Designing a minibinder against an AraC/XylS-type helix-turn-helix protein

How can a small helical protein grip a surface where nonpolar side chains lie among charged groups and exposed loop backbone? Covering nonpolar atoms is generally favorable, but a polar group that loses its water needs a new partner. This is the problem posed by the target, an HTH araC/xylS-type domain-containing protein from Streptomyces.

Target sequence: MARPGGQSQFSARLTAKRADDSAVRRVMDAVTGDPAADHDLGSLARSAGLSTRHLGRLFRSRLGMTPGQYVEAVRTEAAQVLLEGSGHSIEEVARLAGFGSSETLRRVFQHRLGIAPTTYRARFRSTVTAPSPS

The starting binder has 66 residues, with two helices facing the target: QKKKKKKKKSKEEFKKYLEKQLKKYEELYEKFKAKGDNSYEFYKILRKIIILQFLLKQVEEEEKKK

Predicted complex (target, then binder):
């Protein structure tokens, strides 16, 4: 692939990106805007204006994962932010991020990150609530 | 009384944390965009920005409640 095609490659990427990335963005916005909602494949495809087959192909080609894996990744990232920066209980974190239960959150954290949510919080919490001499 | 002040202070700290993280990832986004990067890493940065914006909106709406 030639370097002079950089502008051409950018233009082609932008054109395809506008069509497919609008659908990807709609799915991303739908999941992030209501992480606790049911995000089955049919619901995600409808929000993107695509067939389930097309959505699946798009996710594999653009992101290297299934739509369900994407939903799980988004929920995991939301939980990480909540654990890092808030004092919410593990149960509240699970509910707010859309896992439904602390048991599911724990299972997904073990699978994706190799550690429990409480361990993640202890390791990565950005807070001034560390013990003080008061 | 002390519990309420600590909880309000924690909410303010969480908001500042979110704003700091959002600025960080917006800068990363501009870096990747400037390089013409269209990788999975680029999409992960966009995803993080969207999540941070959502959480920040929730915190801001709770402030308006009280």
């Amino acid at each position: 692939m030639a370097r002079p095609g950089g502008q051409s490659q950018f233009s082609a990427r932008l054109t395809a990106k506008r069509a497919d990335d609008s659908a990807v963005r709609r799915v991303m916005d739908a999941v992030t805007g209501d992480p606790a909602a049911d995000h089955d494949l049919g619901s995600l495809a409808r929000s993107a204006g695509l067939s389930t087959r097309h959505l699946g192909r798009l996710f594999r080609s653009r992101l290297g994962m299934t739509p369900g894996q994407y939903v799980e990744a988004v929920r995991t990232e939301a939980a990480q932010v909540l654990l890092e920066g808030s004092g919410h209980s593990i149960e509240e974190v699970a509910r707010l991020a859309g896992f439904g239960s602390s048991e599911t959150l724990r299972r997904v954290f073990q699978h994706r990150l190799g550690i429990a949510p409480t361990t993640y919080r202890a390791r990565f919490r950005s807070t001034v609530t560390a013990p003080s001499p008061s | 009384q002390k519990k309420k002040k600590k909880k309000k202070k924690s909410k303010e700290e969480f908001k500042k944390y979110l704003e700091k993280q959002l600025k960080k990832y917006e800068e990363l986004y501009e870096k990747f965009k400037a390089k013409g990067d269209n990788s999975y890493e680029f999409y992960k940065i966009l995803r993080k920005i969207i999540i941070l914006q959502f959480l920040l909106k929730q915190v801001e709406e709770e402030e308006k409640k009280k």

Each mutant is made from the working design, the highest ranked so far, and compared with it. Every structure and every effect on binding described here comes from computation, with nothing measured.

1. Y17, on the binder's first helix, lies against target E84, G85 and S126 and hydrogen bonds to E84. What does Y17R do? It is predicted to be severely damaging, so tyrosine stays. The mutant cannot be placed reliably on the target. Although arginine could in principle pair with E84, its flexible, charged side chain is probably a poor substitute for a flat ring on this surface.

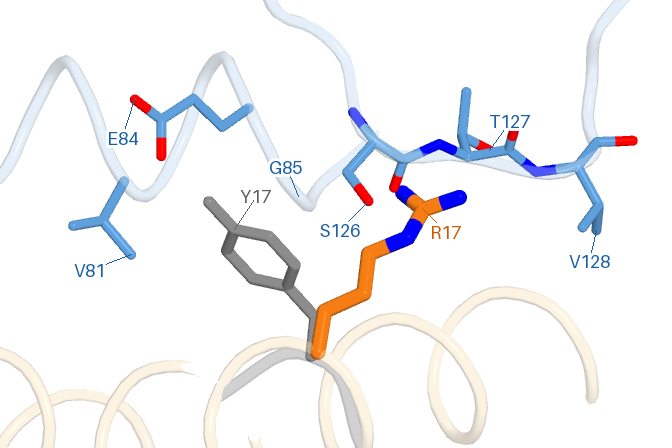
Y17R is laid onto the earlier pose near target E84, G85 and S126, with the old side chain gray, the new one orange and target residues blue. Throughout, dashed lines are the polar contacts of just the one model drawn; the text follows the consensus of the predictions, so the two can differ.

2. Binder K11, also on the first helix, has no lasting contact with the target. How does K11L fare? It ranks higher and becomes the working design. The leucine finds no steady partner either, but the binder shifts and its L55 now reaches target L82. Direct contacts at position 11 do not explain the gain, which may come from how the helices settle.

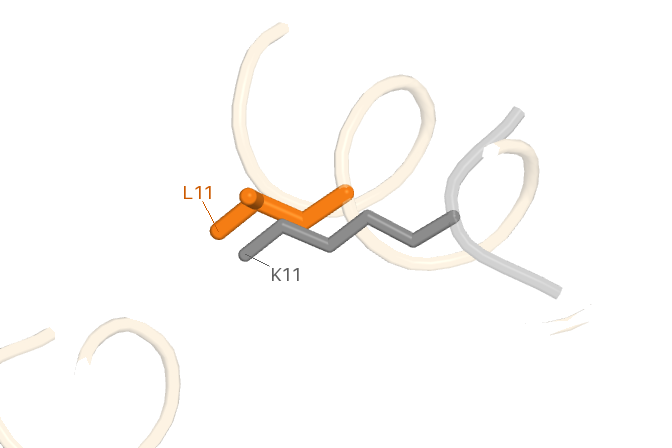
K11L is shown with no target residue near enough to draw.

3. F54, on the binder's second helix, rests against target G33, D34 and P35. What follows when F54Y adds a hydroxyl? The mutation is predicted to be strongly advantageous and is carried forward. The ring stays against D34 and P35, and the tyrosine hydrogen bonds to the backbone of target L96. Elsewhere, binder K7 gains a salt bridge to target E92. Tyrosine probably suits this spot because it preserves the aromatic contact while satisfying a polar backbone group.

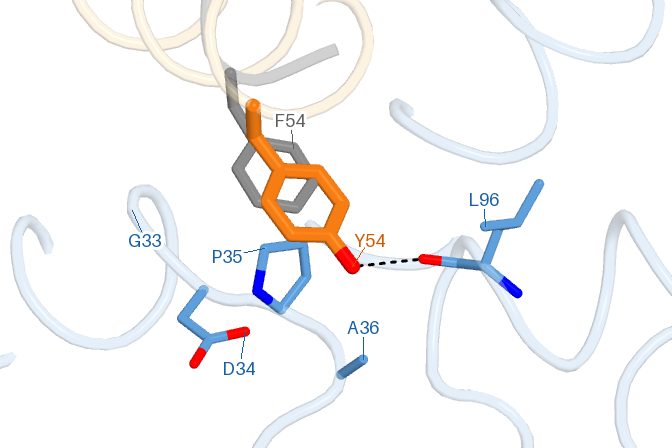
F54Y is shown with target G33, D34, P35 and L96.

4. Y43, earlier on the binder's second helix, touches target M28 and Y70 and hydrogen bonds to the latter. Where does Y43I rank? It ranks lower and is set aside. Isoleucine makes no persistent contact with the target, which suggests that it is too short to span the gap. It also has no hydroxyl to offer Y70.

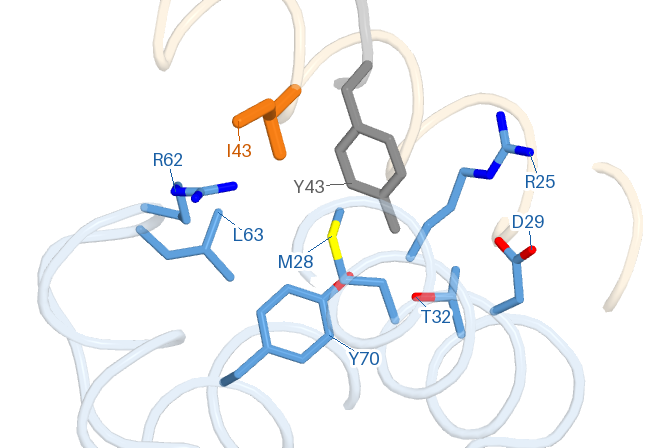
Y43I is shown near target R25, M28, L63 and Y70.

5. Binder I51 sits on the second helix against target V74, E77 and A78. What is the effect of I51A? The mutant ranks far lower, and isoleucine is retained. Alanine still touches E77 and A78 but misses V74. The binder shifts, picking up some contacts while its K7 loses target E92 and its Y43 loses both target M28 and the hydrogen bond to Y70. The bulk of isoleucine likely seats the helix on this largely nonpolar patch.

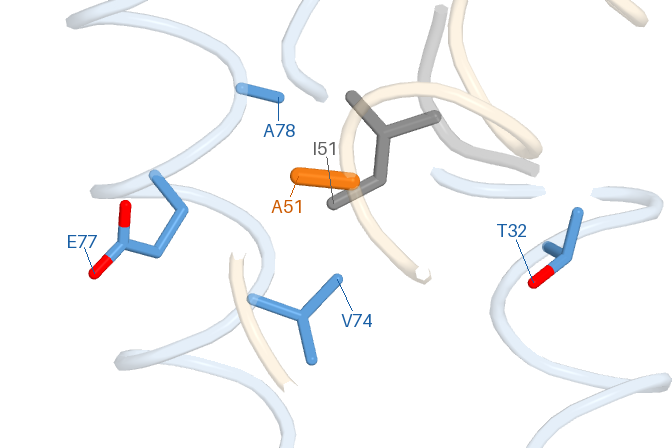
I51A is shown with target T32, V74, E77 and A78.

6. One turn along, binder L55 meets target V81 and L82. How does its isomer compare in L55I? The swap is predicted to be damaging and is not kept. Isoleucine touches both residues and also target A78, so lost partners cannot account for the result. Branching next to the backbone may fit less comfortably here, and it generally favors a helix less.

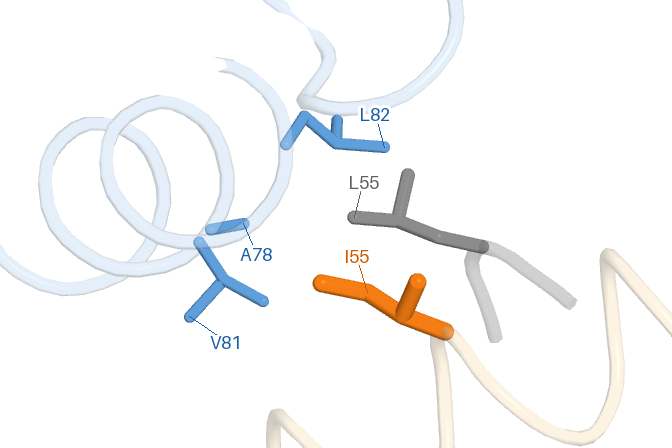
L55I is shown beside target A78, V81 and L82.

7. Binder E62, late in the second helix, lies near the similarly charged target E92. What comes of E62W? It ranks far lower, leaving the working design unchanged. Tryptophan contacts target H88 and L96, but binder F14 loses H88, binder Y54 loses its hydrogen bond to L96, and the salt bridge from binder K7 disappears. The large ring seems to displace interactions worth more than any relief of repulsion.

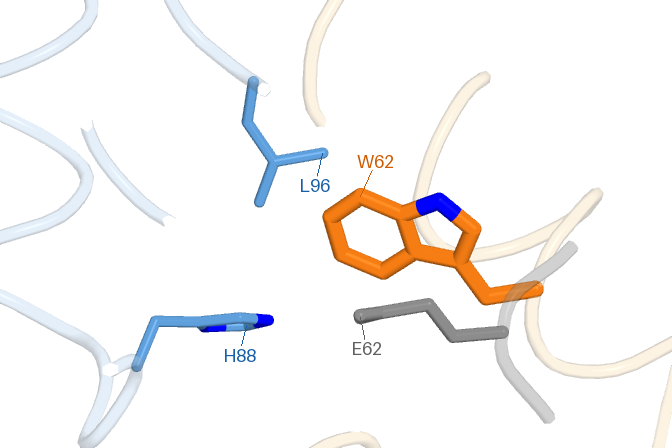
E62W is shown with target H88 and L96.

8. K48, on the binder's second helix, lies along target E77 and forms a salt bridge with it. What happens with K48I? The mutant ranks lower, so lysine remains. Isoleucine has no stable target contact, the pose moves, and binder Y43 loses its hydrogen bond to target Y70. An acidic neighbor is probably better served by a long, positive side chain than by a short, nonpolar one.

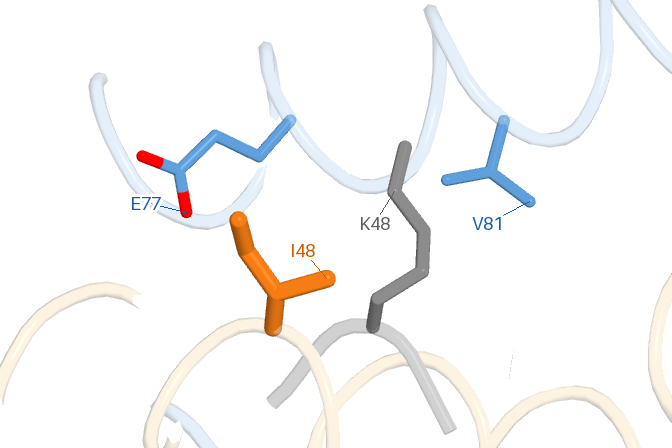
K48I is shown near target E77 and V81.

9. The adjacent binder residue, R47, also forms a salt bridge with target E77, and it touches target T32 and Y70. How does R47W turn out? It is predicted to be highly damaging and is dropped. Tryptophan settles against target A73, V74 and E77 but cannot pair with the charge. In the altered pose, binder K7 loses its salt bridge, Y43 its hydrogen bond and Y54 its contact with target D34. Covering a carboxylate while removing a countercharge is a likely cost.

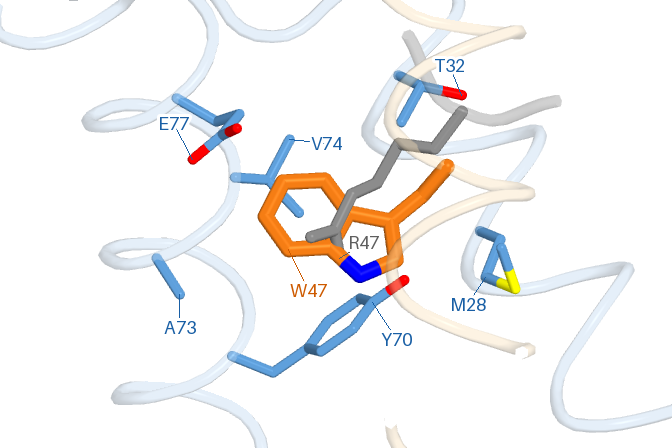
R47W is shown among target T32, Y70, A73, V74 and E77.

10. In the working design, L11 on the first helix only grazes target H88. What does L11V do to the ranking? The mutant ranks lower, and leucine stays. Valine makes no steady contact, and binder K7 no longer pairs with target E92. Leucine favors helices more than valine does and offers more nonpolar bulk than valine without lysine's charge, so it may support the binder's own structure better than either.

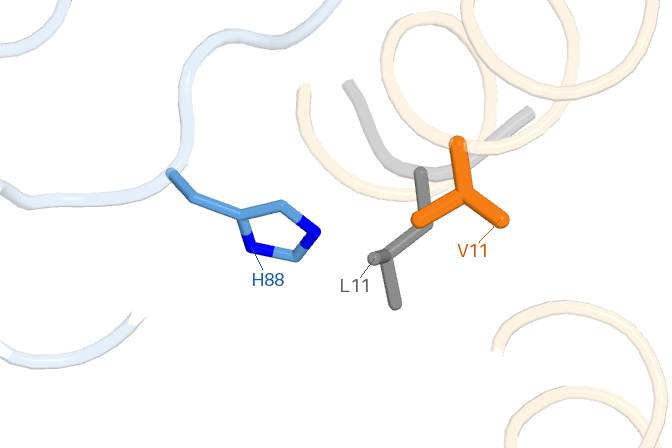
L11V is shown with target H88.

11. K65, at the end of the binder's second helix, has no regular partner on the target. Does K65A matter? It is predicted to be tolerated, ranking about the same, and is not adopted. Alanine also makes no lasting contact, consistent with a position outside the interface.

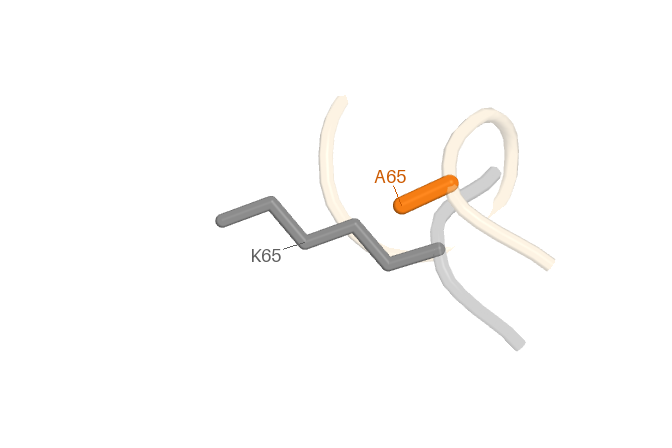
K65A is shown without target residues, as none lies close enough.

12. Binder Y17 hydrogen bonds to target E84 and now touches E84, G85, S126 and T129, while binder E62 remains near target E92. What do Y17F and E62M do together? The pair ranks far lower and is discarded. Phenylalanine keeps E84 and G85 but lacks the hydrogen bond and the other contacts. Methionine reaches target L96, and binder F14 loses target H88, as it does with E62W. Either mutation could be responsible, since this mutant does not separate them.

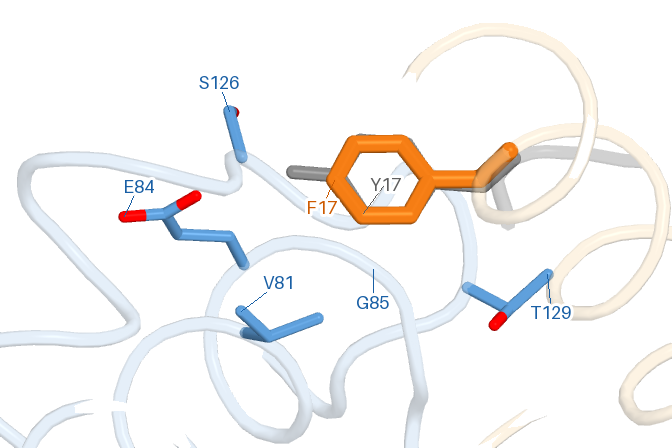
Y17F, from the pair with E62M, is shown near target E84, G85, S126 and T129.

13. L52, on the binder's second helix, leans on target V81. How does L52M compare? The ranking is essentially unchanged, and the working design keeps leucine. Methionine touches the same valine, suggesting that either nonpolar side chain can supply this contact.

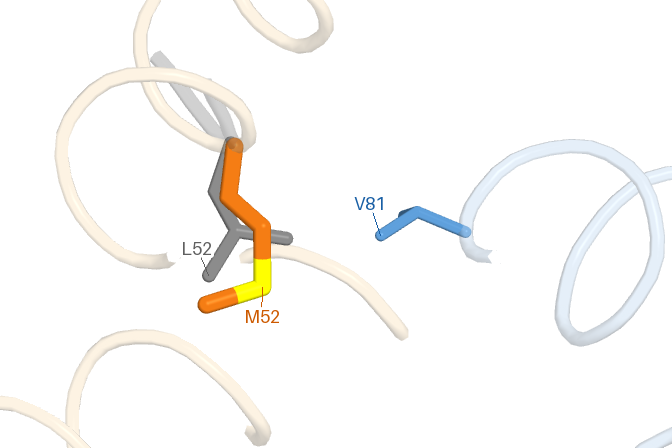
L52M is shown beside target V81.

14. Binder Y54 lies against target D34 and P35 and hydrogen bonds to the backbone of L96, while binder E62 sits near target E92. What is the result of Y54N with E62K? The combination is predicted to be severely damaging, and neither is kept. Asparagine merely brushes target G33, and lysine just reaches target H88, forming no salt bridge with E92. The binder moves, and its K7, F14 and L55 lose target E92, H88 and L82, respectively. Removal of the ring is a plausible cause, but the charge reversal may contribute.

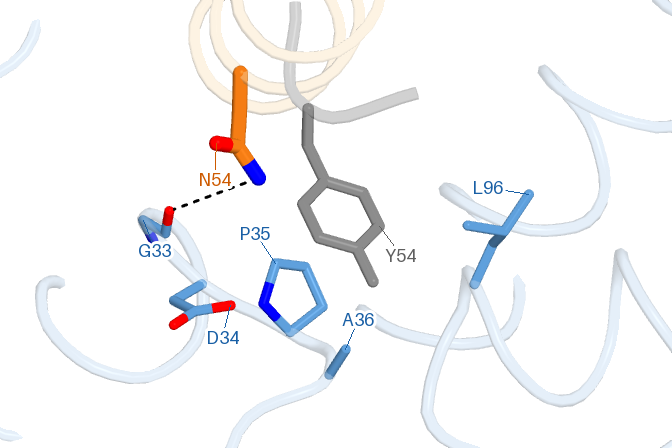
Y54N is shown with target G33, D34, P35 and L96.

15. Binder Y17 still covers target E84, G85, S126 and T129 and hydrogen bonds to E84. What if Y17A trims it to a methyl group? The mutant ranks far lower and is not carried forward. As with arginine, no dependable bound arrangement emerges. That both a long and a short replacement fare badly points to a need for the aromatic ring.

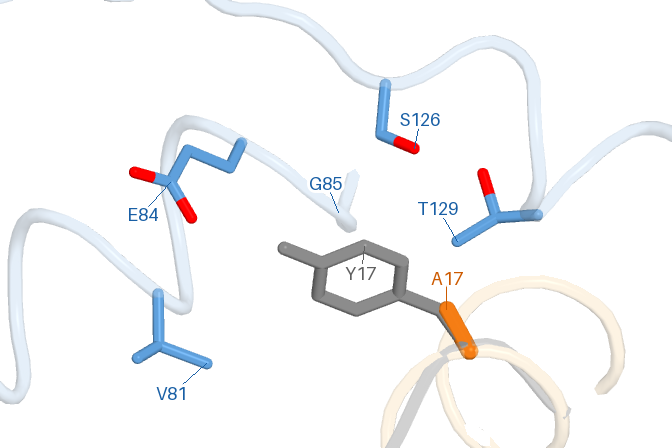
Y17A is laid onto the earlier pose near target E84, G85, S126 and T129.

16. Binder Y17 has those same contacts, and I50, on the binder's second helix, touches target T32. How do Y17F and I50N fare together? They are predicted to be advantageous, and both enter the working design. Phenylalanine lies against target E84, G85 and S126, while asparagine keeps the T32 contact and adds a hydrogen bond to it. Binder Y54 gains target G33, though binder Y43 loses its hydrogen bond to target Y70. A polar partner for threonine may explain the gain, but neither mutation is tested alone. The hydroxyl at position 17 appears dispensable in this setting, which casts some suspicion on E62M in the earlier pair.

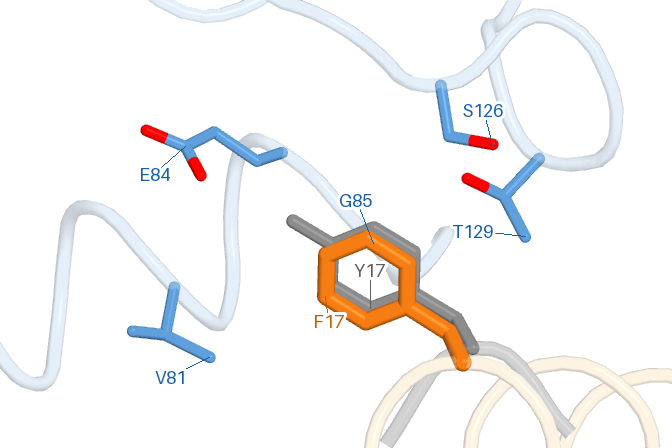
Y17F, from the pair with I50N, is shown near target E84, G85 and S126.

17. Binder K65, at the tip of the second helix, still has no steady target contact. What does K65A do in the new working design? It is again predicted to be tolerated, with about the same rank, and lysine is retained. Alanine likewise engages nothing on the target, so this position probably contributes little.

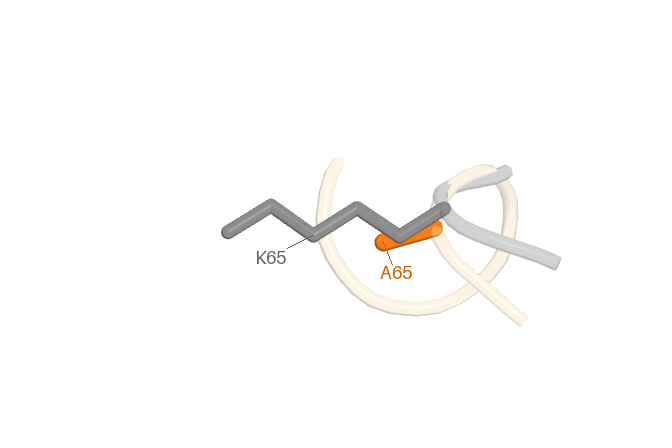
K65A is shown with no target residue in drawing range.

The best design overall carries K11L, Y17F, I50N and F54Y. It ranks far higher than the start, and its interface is predicted with confidence.

Final sequence: QKKKKKKKKSLEEFKKFLEKQLKKYEELYEKFKAKGDNSYEFYKILRKINILQYLLKQVEEEEKKK

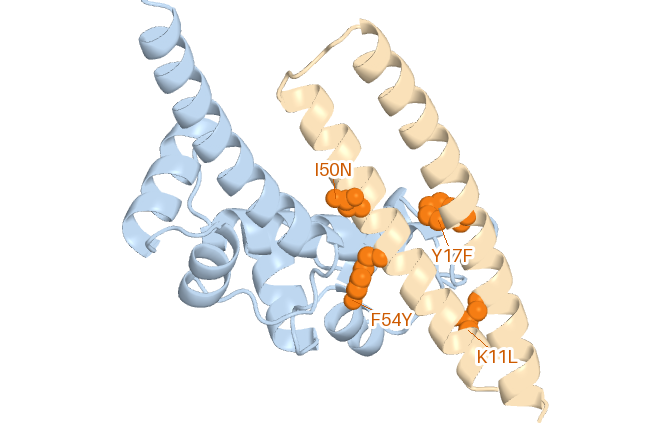
The final complex is shown with the target pale blue, the binder pale orange and the side chains that differ from the start as orange spheres.

What does this target want from a binder? The predictions favor a nonpolar center, with binder I51, L52 and L55 covering target V74, A78, V81 and L82. Position 51 needs more bulk than alanine, position 55 prefers leucine to isoleucine, and position 52 accepts leucine or methionine. Aromatic rings flank this center. Binder position 17 favors one against target E84, G85 and S126, and position 54 favors tyrosine, which can rest on target P35 while hydrogen bonding to the backbone of L96. Tyrosine also outranks isoleucine at binder position 43.

Around these, the predictions favor matched polar groups: positive side chains at binder positions 47 and 48 for target E77 and, at least alongside F17, asparagine at 50 for target T32. Leucine is preferred at binder position 11 despite hardly meeting the target. The changes to avoid are removing the rings, shrinking I51 and replacing the partners of target E77 with nonpolar residues. Binder E62 also calls for caution, since every mutant that replaces it ranks far lower, although only tryptophan is tested alone.